# Swapping antibody side chains against a Rieske Fe-S protein

A lone tryptophan sits in a loop of the Rieske Fe-S protein from Flavobacteriales, just after a run of charged residues. That loop and its neighbors form the target site for an antibody Fv.

Target: MDRKEFIKSCGYACLGVTILAPIFNSCVSTKSINVLIEGENLIIPKSDFIRDEKWLKYLLVNNVQLKYPIYVFRESEQNFTALYLQCTHQGNELNAYGEKLVCSAHGSEFDNQGNVTNGPAKKPLRSFPVRTDHQNIFISLKKS

Starting antibody: VH: QVQLQESGPGLVKPSETLSLTCTVSGFSDDDPVWHWVRQAPGKGLEWLGVIYGRSLTFYNTPFTSRLTISVDTSKNQFSLKLSSVTAADTAVYYCARFPTSDKDHWGQGTLVTVSS VL: EIVLTQSPDFQSVTPKEKVTITCRASQSISKFLHWYQQKPDQSPKLLIKHASTLASGIPSRFSGSGSGTDFTLTINSLEAEDAATYYCQQTYGNVRTFGQGTKLEIK

Every structure and binding outcome here comes from computed models of the complex, and none from experiment. Residues are numbered sequentially along each chain, and each design is built on and compared with the incumbent, the best so far.

## Heavy-chain D31L+S55T

Heavy-chain D31, in CDR-H1, rests against target W55 and forms a salt bridge with R74, while heavy-chain S55, in CDR-H2, hydrogen-bonds to target E77. What happens when they become leucine and threonine?

Result: Predicted affinity increases, and this design becomes the incumbent. L31 lies against target W55, R74 and E77, and T55 keeps the hydrogen bonds. Heavy-chain D30 takes over the salt bridge, while heavy-chain S101 loses its bond to target K54. Leucine may add nonpolar contact without leaving R74 unpaired, but this design alone cannot separate the swaps.

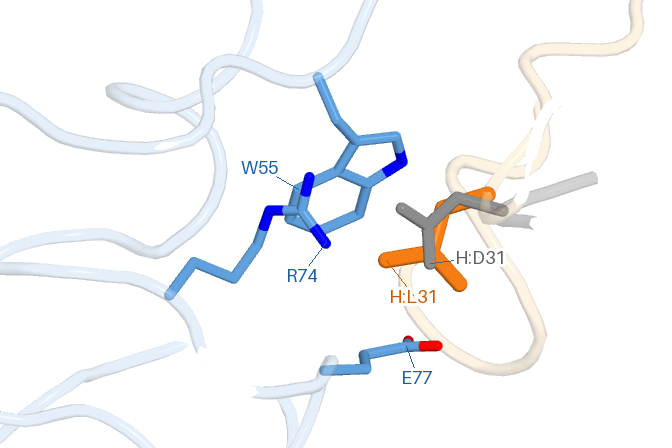
Heavy-chain D31L, with the old side chain gray, the new one orange, and target W55, R74 and E77 blue. These views use one predicted model apiece and draw its polar contacts as dashes; some don't hold up in repeat predictions, and the text doesn't count them.

## Heavy-chain V33I

In CDR-H1, heavy-chain V33 touches target E53. What does isoleucine, one carbon larger, do here?

Result: The design ranks better, and the swap is kept. I33 reaches target I50, K54 and W55 as well as E53, probably filling spare room along the loop.

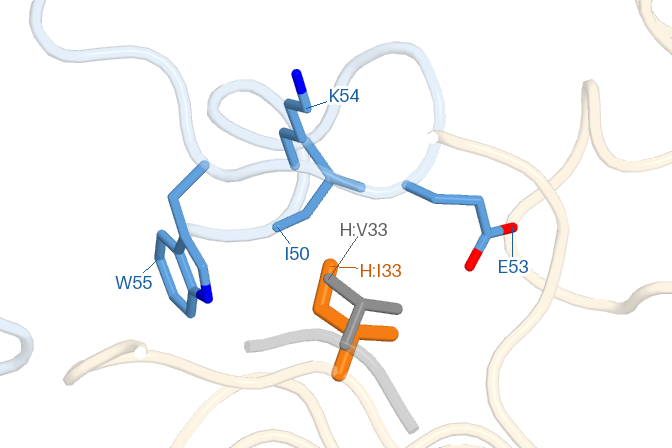
Heavy-chain V33I beside target I50, E53, K54 and W55.

## Heavy-chain Y52E

The ring of heavy-chain Y52, in CDR-H2, lies against target I50 and W55. How does glutamate fare in its place?

Result: Predicted affinity is far lower, so Y52 stays. The complex cannot be modelled with confidence, leaving the new contacts unknown. A charged group is probably a poor substitute for a ring beside these hydrophobic residues.

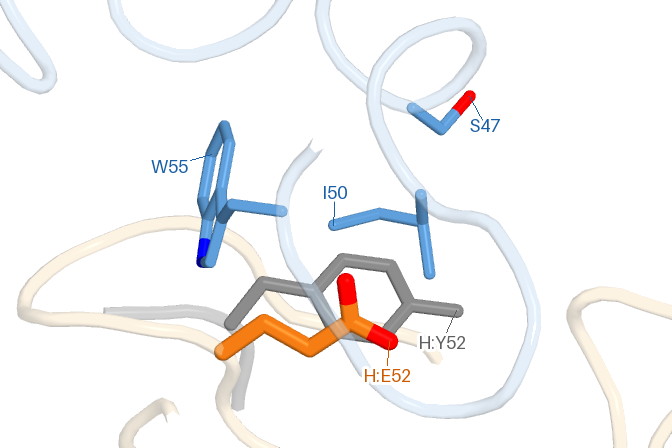
Heavy-chain Y52E, laid onto the earlier design's pose, with target S47, I50 and W55.

## Heavy-chain L56F

Heavy-chain L56, also in CDR-H2, meets target K46, S47 and Q135. What follows from a swap to phenylalanine?

Result: Predicted affinity decreases sharply, and the incumbent stands. F56 keeps those partners, adds target W55 and makes a backbone hydrogen bond to E77. However, heavy-chain F58 and light-chain N94 both lose their hold on target S47, suggesting that the ring fits at its neighbors' expense.

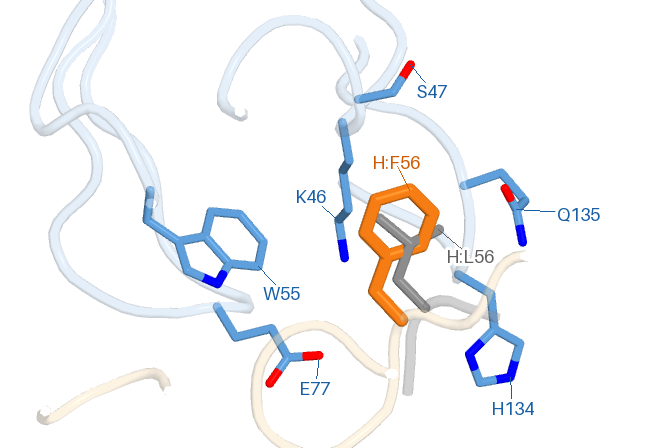
Heavy-chain L56F among target K46, S47, W55, E77, H134 and Q135.

## Heavy-chain L31F

Heavy-chain L31 contacts target W55, R74 and E77. How does an aromatic ring compare?

Result: It ranks worse, and leucine remains. F31 keeps target W55 and E77 but trades R74 for S76. The flat, rigid ring may follow this surface less closely than leucine does.

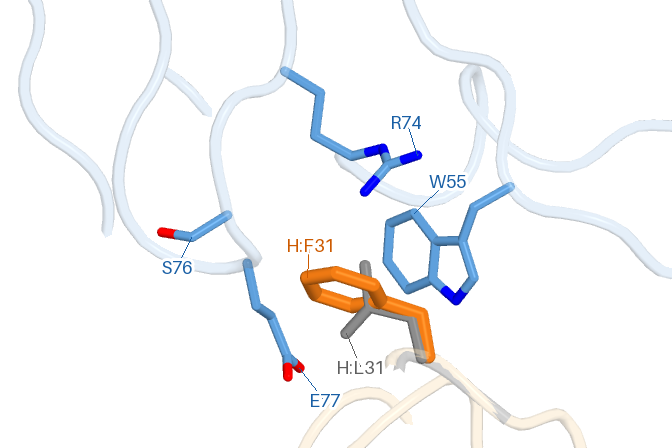
Heavy-chain L31F with target W55, R74, S76 and E77.

## Heavy-chain I33L + light-chain R96N

Heavy-chain I33 touches target I50, E53, K54 and W55, and light-chain R96, in CDR-L3, forms a salt bridge with E53. What if they become leucine and asparagine?

Result: Predicted affinity is much lower, and neither swap is kept. L33 touches only E53, N96 hardly reaches it, and light-chain T91 loses contact with it. The altered branching, the missing positive charge or both could be responsible.

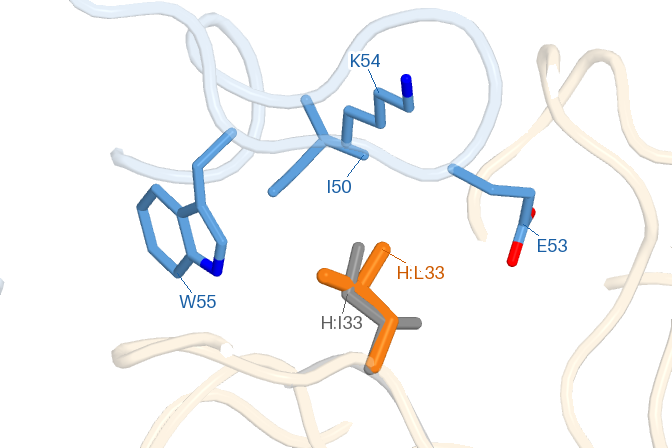
Heavy-chain I33L beside target I50, E53, K54 and W55.

## Light-chain H50G

Light-chain H50, in CDR-L2, leans on target D52 and hydrogen-bonds to it. What comes of removing its side chain?

Result: Predicted affinity is about the same, and the incumbent stays. G50 makes no consistent target contact, light-chain F32 leaves target D52, and light-chain T91 leaves target E53. These contacts apparently contribute little overall, perhaps because water serves D52 equally well.

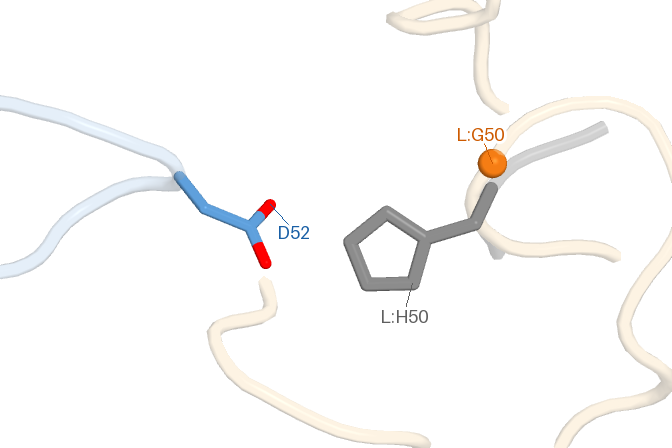
Light-chain H50G next to target D52.

## Heavy-chain R54T

Heavy-chain R54, in CDR-H2, meets target E77 through a backbone hydrogen bond. How does threonine perform there?

Result: Predicted affinity is higher, making this the new incumbent. T54 keeps the backbone bond and adds a side-chain hydrogen bond to E77. Arginine forms no salt bridge here despite its charge, so a short hydroxyl-bearing side chain seems better placed for this carboxylate.

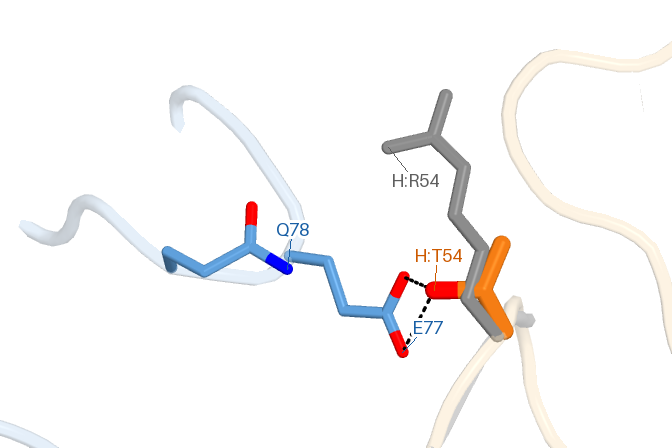
Heavy-chain R54T with target E77 and Q78.

## Heavy-chain G53R

Heavy-chain G53, in CDR-H2, only grazes target W55 and E77. What does an arginine do in that spot?

Result: The design ranks far worse, and glycine is retained. No reliable pose emerges, so contacts cannot explain the result. Arginine may lack room, or the loop may need a backbone shape that favors glycine.

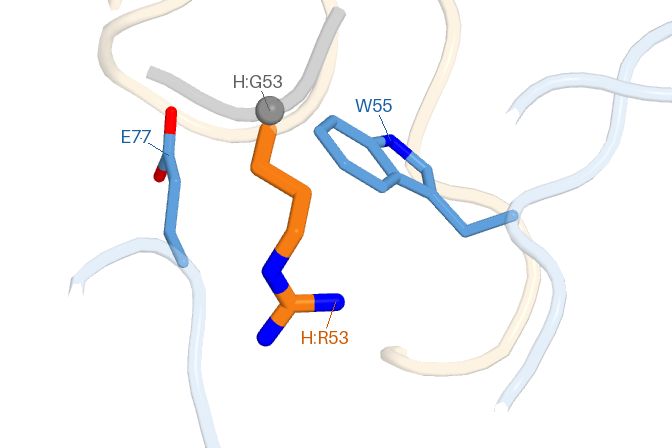
Heavy-chain G53R, laid onto the earlier design's pose, near target W55 and E77.

## Heavy-chain L31W+L56M

Heavy-chain L31 sits against target W55, R74 and E77, and heavy-chain L56 against target K46, S47 and Q135. How do tryptophan and methionine fare together?

Result: Predicted affinity decreases greatly, and both leucines stay. W31 adds contact with target E75 and S76 and a backbone hydrogen bond to W55, but heavy-chain D30 loses its salt bridge to target R74. M56 exchanges target Q135 for W55. Bulk at position 31 may disturb the area around R74, as L31F also suggests, though either swap could account for the drop.

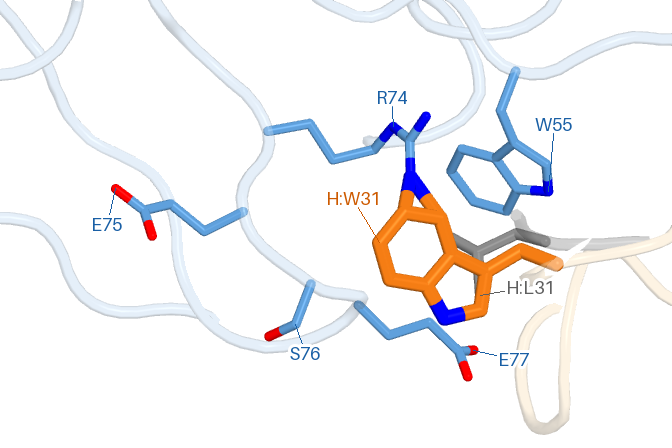
Heavy-chain L31W with target W55, R74, E75, S76 and E77.

## Heavy-chain T55S

Heavy-chain T55 hydrogen-bonds to target E77 and now also touches H134. What happens on returning to serine?

Result: The ranking is essentially unchanged, and T55 stays. S55 preserves these contacts and adds a hydrogen bond to H134, so either hydroxyl seems to serve. This points to D31L as the likelier source of the first design's gain, although the surrounding residues have since changed.

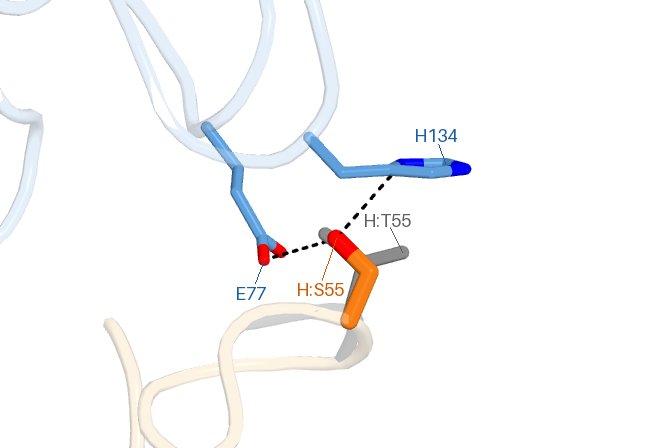
Heavy-chain T55S beside target E77 and H134.

## Heavy-chain T100N

In CDR-H3, heavy-chain T100 rests on target E53 and K54. What difference does asparagine make?

Result: Predicted affinity holds about level, and the swap is not adopted. N100 also reaches target D52, while heavy-chain D102 loses a salt bridge to target K54. The changes may cancel, or both may be minor.

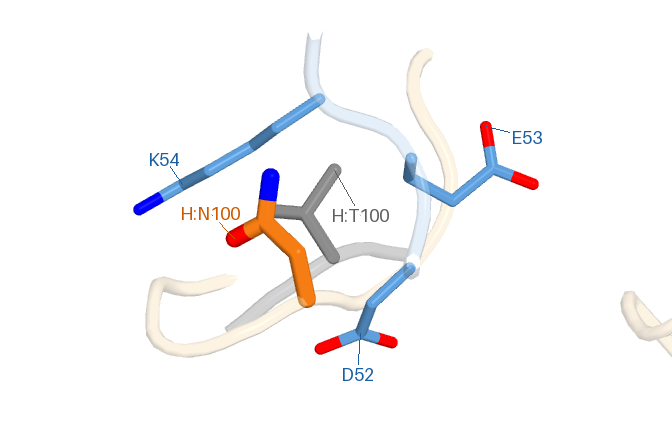
Heavy-chain T100N with target D52, E53 and K54.

## Heavy-chain F98H

Heavy-chain F98, in CDR-H3, lies against target E53. How does histidine's smaller, more polar ring compare?

Result: Predicted affinity is far lower, so F98 remains. H98 still touches E53, but light-chain F32 and T91 lose contact with target D52 and E53, respectively. Light-chain H50G sheds those same contacts without penalty, so they do not explain the drop. Phenylalanine may support nonpolar packing between the antibody's chains.

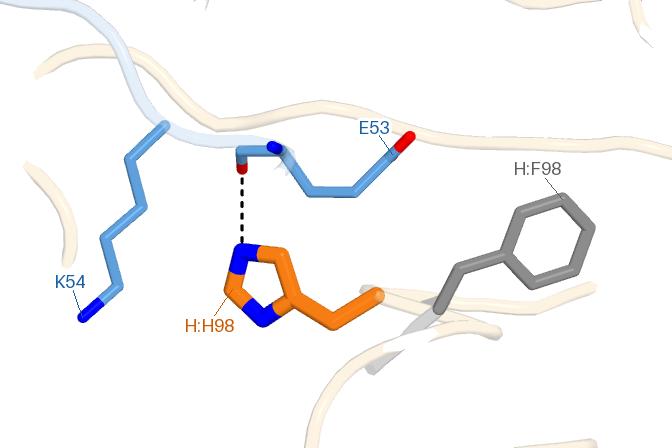
Heavy-chain F98H beside target E53 and K54.

## Heavy-chain T100V

Heavy-chain T100 carries a hydroxyl and contacts target E53 and K54. What if valine replaces that hydroxyl with a methyl?

Result: The design ranks about the same, and the incumbent stands. V100 keeps the same partners, and the salt bridge from heavy-chain D102 to target K54 again disappears. Neither the hydroxyl nor that bridge appears essential.

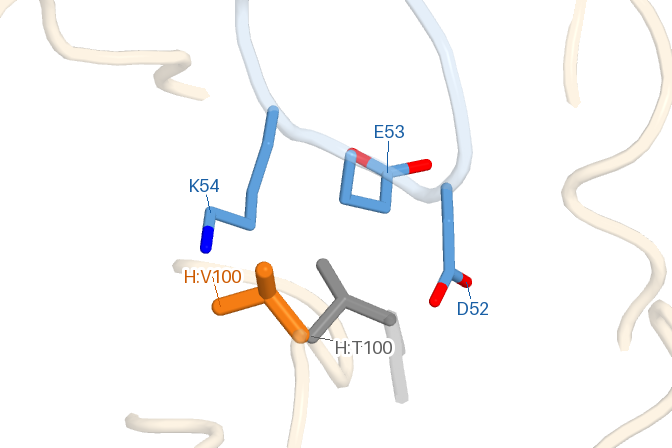
Heavy-chain T100V with target D52, E53 and K54.

## Heavy-chain D31L+V33I+R54T+S55T

The best design overall carries these four swaps. It ranks far better than the starting antibody, and its interface is predicted with confidence.

Final antibody: VH: QVQLQESGPGLVKPSETLSLTCTVSGFSDDLPIWHWVRQAPGKGLEWLGVIYGTTLTFYNTPFTSRLTISVDTSKNQFSLKLSSVTAADTAVYYCARFPTSDKDHWGQGTLVTVSS VL: EIVLTQSPDFQSVTPKEKVTITCRASQSISKFLHWYQQKPDQSPKLLIKHASTLASGIPSRFSGSGSGTDFTLTINSLEAEDAATYYCQQTYGNVRTFGQGTKLEIK

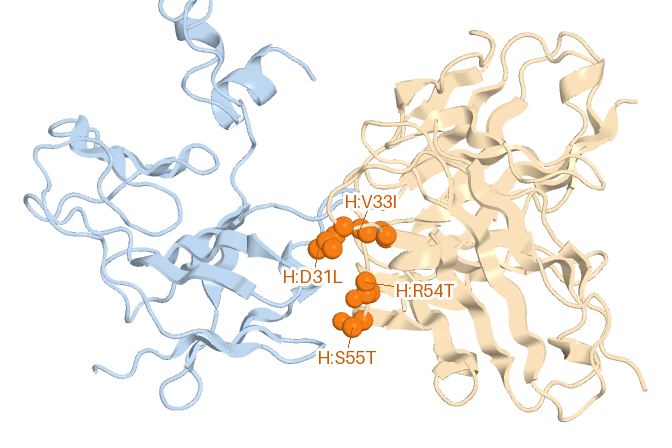
The whole final complex, with the target pale blue, the antibody pale orange and the side chains that differ from the start as orange spheres.

## What does this target want from a binder?

Around target I50 and W55, the predictions favor hydrophobic side chains of fitting size: leucine at heavy-chain 31, isoleucine at 33 and the tyrosine ring at 52. For target E77 they favor short hydrogen-bond donors, with threonine at heavy-chain 54 and threonine or serine at 55.

The best model surrounds target E53 with heavy-chain H35 and F98 and the positive light-chain R96, although of these only F98 is tested alone. It also pairs heavy-chain D30 with target R74 and sets heavy-chain L56 against target K46, S47 and Q135. Heavy-chain 100 and light-chain 50 tolerate the swaps tried.

On the heavy chain, the predictions disfavor aromatic bulk at 31 or 56, glutamate at 52, arginine in place of glycine at 53 and histidine at 98. They tend to reward added contact when it leaves the neighboring interactions intact.